The target is a cupredoxin domain-containing protein from Hoeflea.

Target sequence: MSSITRRQFGGVLAAGCAGLLLGAREGRAATTHQIEIKSFHFKPERLVIKAGDTVEWVNHDIAPHTATADDKSWDTKTLRKNKSGSITFADAGTQTYYCKFHRKMVGEIIIE

Starting antibody Fv, numbered sequentially along each chain: VH: QVQLVESGGGVVQPGRSLRLSCAASGFTFSDYSMHWVRQAPGKGLEWVAIIRSDDGKKYYADSVKGRFTISRDNSKNTLHLQMNSLRAEDTAIYYCARDAKYSGYGYSTGIMDVWGQGTTVTVSS VL: QSVLTQPPSVSEAPRQRVTISCSGSSSDMDDLVINWYQQFPGKAPKLLIYYDTLRASGVSDRFSGSKSGTSASLAISGLQSEDEAYYYCAAWDHDIDAMVFGGGTKLTVL

Computed backbone of the complex, before any changes:
Amino acid sequence: MSSITRRQFGGVLAAGCAGLLLGAREGRAATTHQIEIKSFHFKPERLVIKAGDTVEWVNHDIAPHTATADDKSWDTKTLRKNKSGSITFADAGTQTYYCKFHRKMVGEIIIE
Amino acid sequence: QVQLVESGGGVVQPGRSLRLSCAASGFTFSDYSMHWVRQAPGKGLEWVAIIRSDDGKKYYADSVKGRFTISRDNSKNTLHLQMNSLRAEDTAIYYCARDAKYSGYGYSTGIMDVWGQGTTVTVSS
Amino acid sequence: QSVLTQPPSVSEAPRQRVTISCSGSSSDMDDLVINWYQQFPGKAPKLLIYYDTLRASGVSDRFSGSKSGTSASLAISGLQSEDEAYYYCAAWDHDIDAMVFGGGTKLTVL
């Protein structure tokens, strides 16, 4: 069965289950986080997520914006007013990014 | 009243220089990026250069790189274009134009919301 | 570098609707922000449309901009003789840090 190998006594038991899916038995569901683009700012400017999570940028400005990785490895492309774009981050690390139309607009995603 | 007025055009021989000026009034000049755009007789619009308000960076069309220099004097509300090594293909009406601002000091939008009436440069032998 | 292509001329009868197209040399027009300018002969250009679809201050609602994945369009409804002019699309190309104008379209009102 599963997955959980614990020497349990009355105190802890987890029938852990799920052997075949061993890597998934306590797996956290992936989360989608939202960053609002408003008044030429990414809100929040700095976001901490876990590997496998998704970030969605939603543009509330009439001006168009992007979220573009500093190293160009990912890009939401142009987000018009009320449009959104998403990026899923598989690997731990730090991703710095900017709006390619407004280069002083910067943000940071920290993937744990 | 927002206004841009160009001056300094004239007739010159190939290889010579001219300096264009653009006087701005009715707005806070130092807050806006500024462009030069030209139009040869009977032809379309051709972008020439920008000077950014936030960092002072300058960008040029390939056709004028190394020959033209854009500059500004914020204390006198003037924009300039120094044109060296002029060629016949530089013959045009030269417009100055204001880059629009929709938030944030110093952003360049690439939208030209105010234009002058132009000054004519003729380069002929 | 992007090249913006416009038809050299379009014409239409008064009170009708006309559309002026603007297509990029690349297939990714969604990454460009298209602005439109009107120019009467002997006059400076005037901004009509910015951010693909927004009208500049004082521009009649007979003018409208749109953009799809392959092209942008300026539409003029209720054509009037005063609409005879040249119309230019333009975009800032962030890859080369330069402004690009289309070749311009002459509108004739028949």
């Amino acid at each position: 069965m599963s997955s959980i190998t614990r020497r349990q006594f009355g105190g802890v038991l987890a029938a852990g289950c799920a052997g075949l899916l061993l890597g998934a038995r306590e797996g956290r569901a992936a989360t989608t986080h939202q960053i609002e683009i408003k008044s030429f700012h990414f809100k929040p400017e700095r976001l901490v997520i876990k590997a496998g999570d998704t970030v969605e940028w939603v543009n509330h400005d009439i001006a168009p914006h992007t979220a573009t990785a500093d190293d160009k490895s990912w890009d939401t492309k142009t987000l018009r007013k009320n449009k959104s774009g998403s990026i899923t981050f598989a690997d731990a690390g730090t991703q710095t990014y900017y709006c390619k139309f407004h280069r002083k607009m910067v943000g940071e995603i920290i993937i744990e | 009243q927002v206004q841009l007025v160009e001056s300094g055009g004239g007739v010159v021989q190939p290889g010579r220089s001219l300096r264009l000026s653009c006087a701005a009034s009715g707005f806070t000049f130092s807050d806006y990026s500024m462009h030069w755009v030209r139009q040869a007789p009977g032809k379309g619009l051709e972008w020439v250069a920008i000077i950014r308000s936030d960092d002072g960076k300058k960008y040029y069309a390939d056709s004028v790189k190394g020959r033209f220099t854009i500059s500004r004097d914020n204390s006198k509300n003037t924009l300039h274009l120094q044109m060296n090594s002029l060629r016949a293909e530089d013959t045009a009406i030269y417009y100055c134009a204001r880059d629009a601002k929709y938030s944030g000091y110093g952003y360049s939008t690439g939208i030209m919301d105010v234009w002058g009436q132009g000054t004519t440069v003729t380069v002929s032998s | 570098q992007s090249v913006l292509t416009q038809p050299p001329s379009v014409s239409e009868a008064p009170r009708q609707r006309v559309t002026i197209s603007c297509s990029g040399s690349s297939s990714d027009m969604d990454d460009l922000v298209i602005n439109w300018y009107q120019q009467f002969p002997g006059k400076a250009p005037k901004l009509l449309i910015y951010y693909d679809t927004l009208r500049a201050s004082g521009v009649s609602d007979r003018f409208s901009g749109s953009k799809s994945g392959t092209s942008a369009s300026l539409a003029i409804s209720g054509l009037q003789s005063e609409d005879e002019a040249y119309y230019y699309c333009a975009a800032w190309d962030h890859d080369i840090d330069a402004m690009v104008f289309g070749g311009g379209t002459k509108l004739t009102v028949l």

Every structure and binding outcome here is a prediction, with no experimental measurement behind it.

In round 1, the light-chain D30W/D31A variant is predicted to perform worse against the target than the starting design. Originally, the backbone of light-chain Asp30 in CDR-L1 hydrogen-bonds to target Thr78, while its neighbour Asp31 forms salt bridges with target Lys77 and Lys100. The variant cannot be placed reliably. Losing an acid between these lysines is a plausible cause, but the bulky tryptophan could also contribute. The starting design remains the current lead.

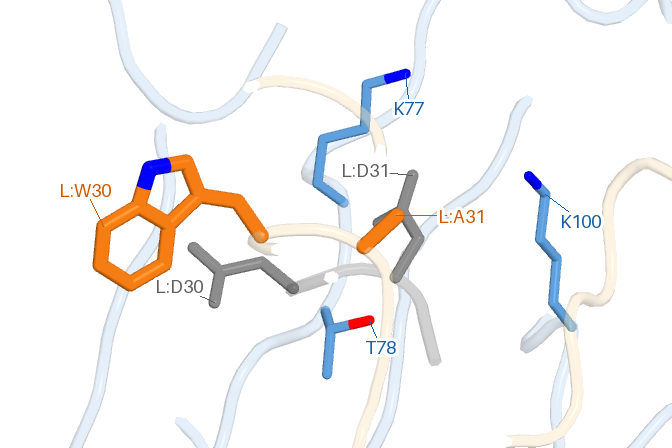
Light-chain D30W/D31A near target Lys77, Thr78 and Lys100, with old side chains gray, new ones orange and target residues blue. Each close-up shows one of several predicted models, with close polar atoms joined by dashes; the text counts only contacts that most of the models share.

Round 2 combines heavy-chain S103Y with light-chain H94Y, and predicted affinity is about unchanged. Heavy-chain Ser103 in CDR-H3 rests against target Phe40; its replacement finds no stable partner, although heavy-chain Tyr102 now meets Phe40. Light-chain His94 in CDR-L3 contacts target Lys100 and Phe101 and hydrogen-bonds to the Lys100 backbone. Tyrosine bonds to the Phe101 backbone instead and lies against Phe101 and Arg103. This looks like an even exchange, and neither mutation is kept.

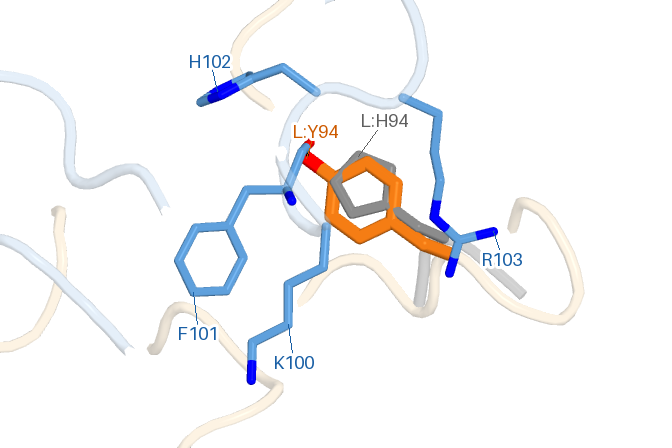
Light-chain H94Y beside target Lys100, Phe101, His102 and Arg103, with the old binder laid onto the new pose.

In round 3, the computed effect of heavy-chain Y107E with light-chain H94I is roughly neutral. Heavy-chain Tyr107 in CDR-H3 lies across target Phe40, His102 and Lys104, whereas glutamate only grazes His102, Arg103 and Lys104. Light-chain Ile94 trades the histidine's contacts for packing and a backbone hydrogen bond with target Arg103. One change may offset the other, and the current lead stays.

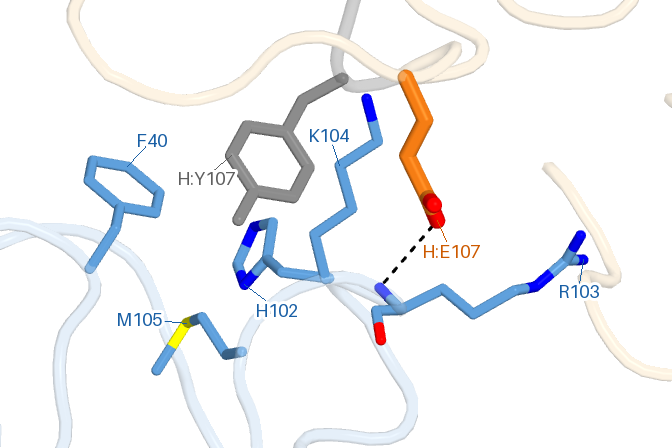
Heavy-chain Y107E with target Phe40, His102, Arg103, Lys104 and Met105.

Round 4 brings light-chain Y51L/L54V, in CDR-L2, which is predicted to favor binding strongly. Light-chain Tyr51 covers target Ala63 and Pro64, while leucine keeps only Pro64. Light-chain Leu54 brushes target Ile62, and valine has no lasting contact. The gains appear in CDR-H3, where heavy-chain Tyr102 reaches target Phe40 and Ala63, and heavy-chain Tyr105 reaches Ser39. Smaller light-chain residues may let that loop settle onto the target, though this round cannot separate the two mutations. Both enter the current lead.

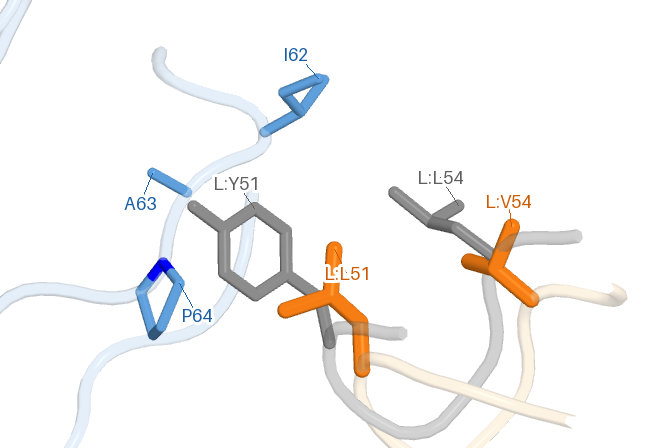
Light-chain Y51L/L54V near target Ile62, Ala63 and Pro64.

According to the prediction for round 5, the light-chain H94F variant binds far worse than the current lead. Phenylalanine lacks the ring nitrogens of histidine, so its side chain cannot hydrogen-bond to the target Lys100 backbone. With no dependable pose for the variant, however, the contacts cannot establish the cause. The mutation is set aside.

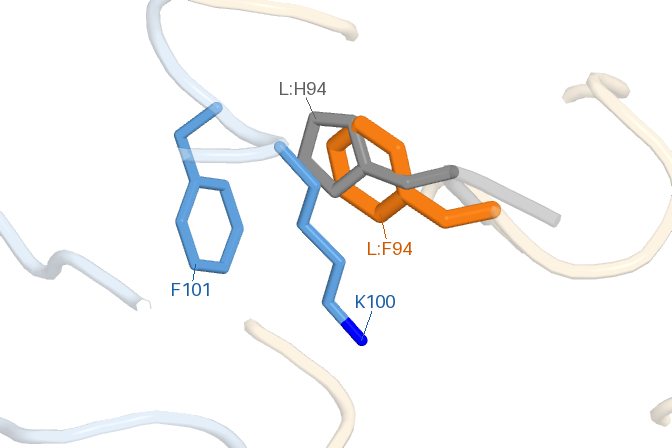
Light-chain H94F with target Lys100 and Phe101.

Round 6 assesses light-chain D30E/H94F, whose modelled binding is far weaker than that of the current lead. In the lead, the light-chain Asp30 backbone hydrogen-bonds to target Arg80; the longer glutamate merely skims Thr78. Light-chain Phe94 sits against target Lys100 and Phe101 without the histidine's hydrogen bond. Since H94F alone also fares badly, D30E cannot be singled out. Neither is kept.

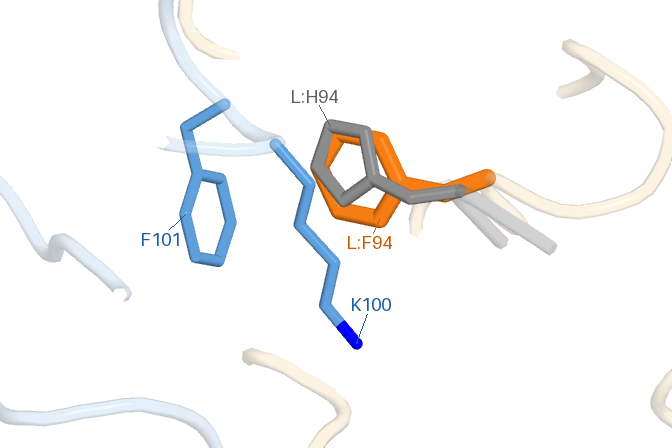
Light-chain H94F, from the D30E/H94F variant, beside target Lys100 and Phe101.

In round 7, heavy-chain G110D with light-chain H94F is predicted to perform better than the current lead. Light-chain Phe94 again contacts target Lys100 and Phe101, and light-chain Asp30 loses its backbone bond to Arg80. Neither glycine nor aspartate at heavy-chain position 110, in CDR-H3, holds a contact with the target. Yet G110D is all that distinguishes this variant from round 5, so it makes the difference when Phe94 is present. The contacts do not say why; aspartate might restrict a flexible loop or complement the target's many basic residues from a distance. Both mutations are carried forward.

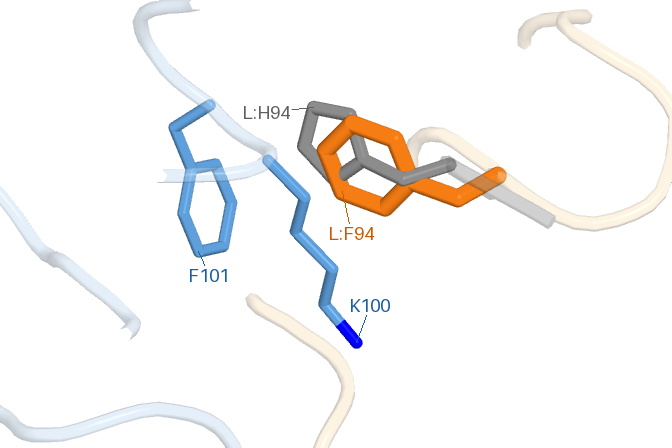
Light-chain H94F, from the variant also carrying heavy-chain G110D, beside target Lys100 and Phe101.

After light-chain D31R/V33I in round 8, predicted affinity is greatly reduced. In the current lead, light-chain Asp31 lies near the like-charged target Asp75, but it also leans on Lys77, hydrogen-bonds with the backbone and side chain of Thr78, and forms a salt bridge with Lys100. Arginine makes only glancing contact with Thr78 and Phe101. Light-chain Ile33 preserves the valine's contacts with target Pro64 and Phe101. The pose shifts, and despite some new contacts, heavy-chain Tyr102 leaves target Ala63 and Tyr107 leaves Phe40 and His102. Placing a positive charge near the lysines is the likelier problem, although it is not tested alone. The lead is unchanged.

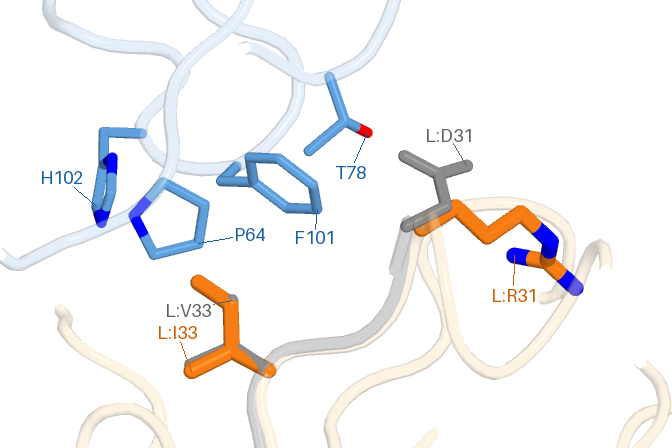
Light-chain D31R/V33I with target Pro64, Thr78, Phe101 and His102, the old binder laid onto the new pose.

The computed effect of light-chain L51Y in round 9 is strongly negative. The restored tyrosine spans target Ile62, Ala63 and Pro64, where leucine meets only Pro64. Heavy-chain Tyr107 also gains packing and a hydrogen bond with target Met105, and light-chain Asp30 regains its bond to Arg80. More contacts need not mean a better design, and these do not explain the decline. Still, this single reversal suggests that Y51L matters to the gain in round 4. Leucine stays.

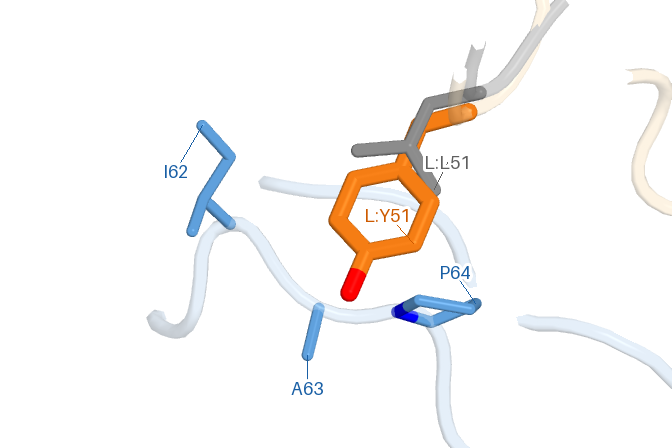
Light-chain L51Y against target Ile62, Ala63 and Pro64.

In round 10, light-chain L51I has an essentially neutral influence on predicted binding. Isoleucine touches target Pro64 as leucine does, and the light-chain Asp30 backbone bond to target Arg80 returns. A nonpolar side chain of this size seems to suit the proline ring, whichever way it branches. The current lead retains leucine.

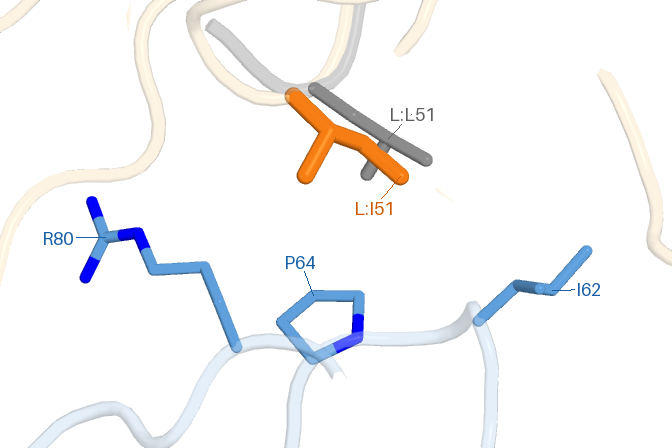
Light-chain L51I near target Ile62, Pro64 and Arg80.

The heavy-chain S108N variant of round 11 is predicted to bind better than the current lead. Heavy-chain Ser108 in CDR-H3 just brushes target His102, and asparagine has no persistent partner. Elsewhere, light-chain framework Lys67 no longer sits close to target Arg80. Relief of that repulsion may help, but any link to the mutation is indirect. S108N joins the current lead.

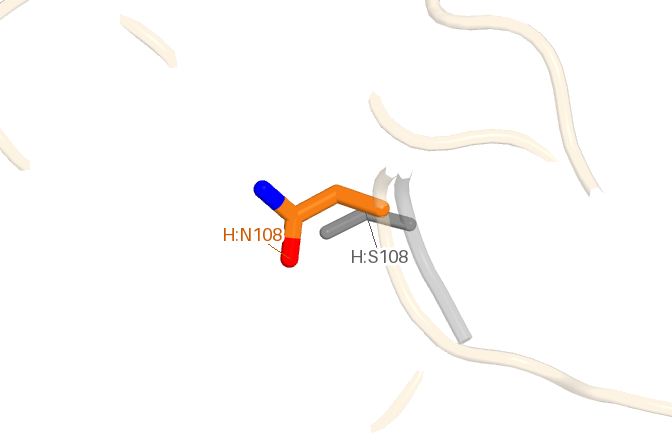
Heavy-chain S108N, with no target residue close enough to be drawn.

Round 12 tests light-chain L51D, and its expected binding is far weaker than that of the current lead. Light-chain Leu51 now contacts target Pro64 and hydrogen-bonds to Arg80 through its backbone. The aspartate variant yields no trustworthy pose. A carboxylate probably pays too much to shed its water against this nonpolar patch, even with an arginine nearby. It is not kept.

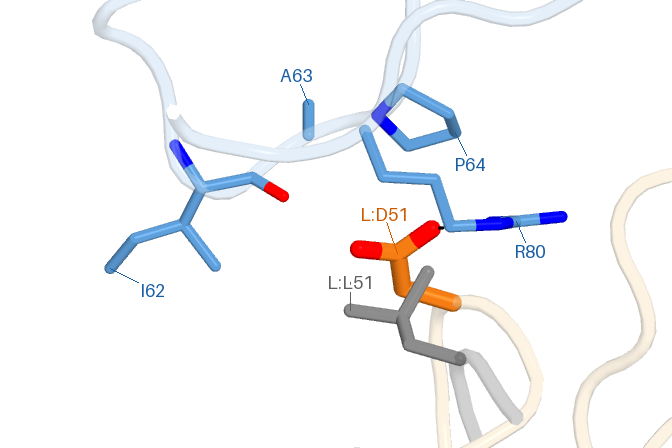
Light-chain L51D with target Ile62, Ala63, Pro64 and Arg80.

In round 13, heavy-chain Y102F with light-chain D31Y is predicted to perform far worse than the current lead. Heavy-chain Tyr102 lies against target Phe40, Ile62 and Ala63, and light-chain Asp31 holds its polar network around Thr78 and Lys100. The variant's placement is too uncertain to assign new contacts. Y102F removes only a hydroxyl, while D31Y replaces a compact acid with a large neutral ring, making it the stronger suspect. Neither is adopted.

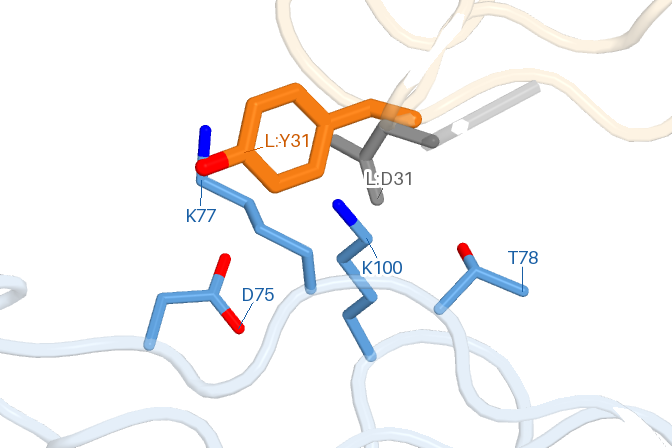
Light-chain D31Y near target Asp75, Lys77, Thr78 and Lys100, the variant laid onto the earlier design's pose.

After light-chain D31T/F94Y in round 14, modelled affinity falls sharply, and no reliable pose emerges. Threonine can hydrogen-bond but cannot replace the salt bridge from light-chain Asp31 to target Lys100. Tyrosine adds a hydroxyl where light-chain Phe94 meets target Lys100 and Phe101. Its apparent tolerance in round 2 points toward D31T as the cause, though that was a different background. The lead stands.

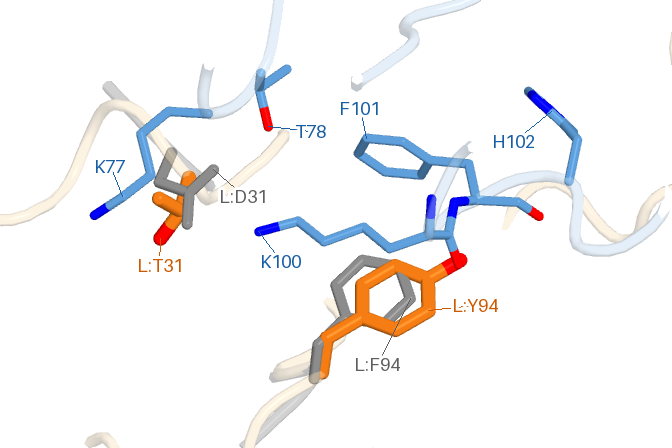
Light-chain D31T/F94Y near target Lys77, Thr78, Lys100, Phe101 and His102, the variant laid onto the earlier design's pose.

The best design overall comes from round 11, carrying heavy-chain S108N/G110D and light-chain Y51L/L54V/H94F. It is predicted to bind far better than the start, with a confidently modelled interface.

Final sequence: VH: QVQLVESGGGVVQPGRSLRLSCAASGFTFSDYSMHWVRQAPGKGLEWVAIIRSDDGKKYYADSVKGRFTISRDNSKNTLHLQMNSLRAEDTAIYYCARDAKYSGYGYNTDIMDVWGQGTTVTVSS VL: QSVLTQPPSVSEAPRQRVTISCSGSSSDMDDLVINWYQQFPGKAPKLLIYLDTVRASGVSDRFSGSKSGTSASLAISGLQSEDEAYYYCAAWDFDIDAMVFGGGTKLTVL

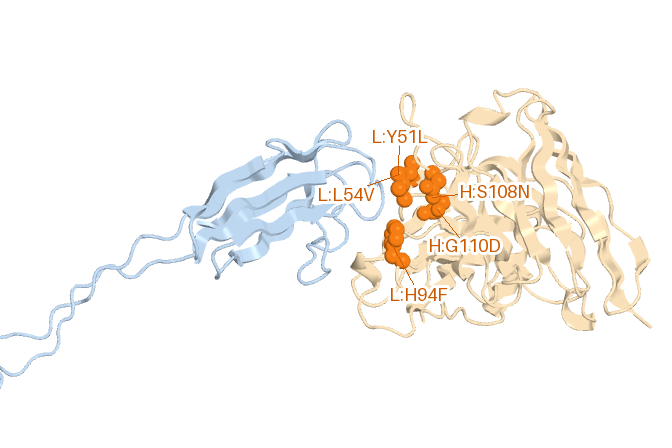
The whole final complex, with the target pale blue, the binder pale orange and side chains that differ from the start as orange spheres.

On this loop-built site, the predictions favor aspartate at light-chain position 31, facing target Lys77, Thr78 and Lys100. Every variant replacing it does worse, although each carries a second mutation. Beside target Pro64, they favor leucine or isoleucine at light-chain position 51 and disfavor tyrosine or aspartate. Light-chain Val33 contacts Pro64 and Phe101, while light-chain Asp52, never varied, pairs with target Arg80.

Heavy-chain Tyr102, Tyr105 and Tyr107 gather around target Phe40 in the favored design, with Tyr102 extending to Ile62 and Ala63, and Tyr107 to His102 and Lys104. None is mutated alone, so the need for aromatics there remains an inference. Light-chain Phe94 suits target Lys100 and Phe101, but is favored only alongside heavy-chain Asp110. That aspartate and heavy-chain Asn108 help without stable target contacts. Overall, the predictions favor acids opposite the target's lysines and Arg80, moderate nonpolar bulk at Pro64, and avoiding changes that disturb either.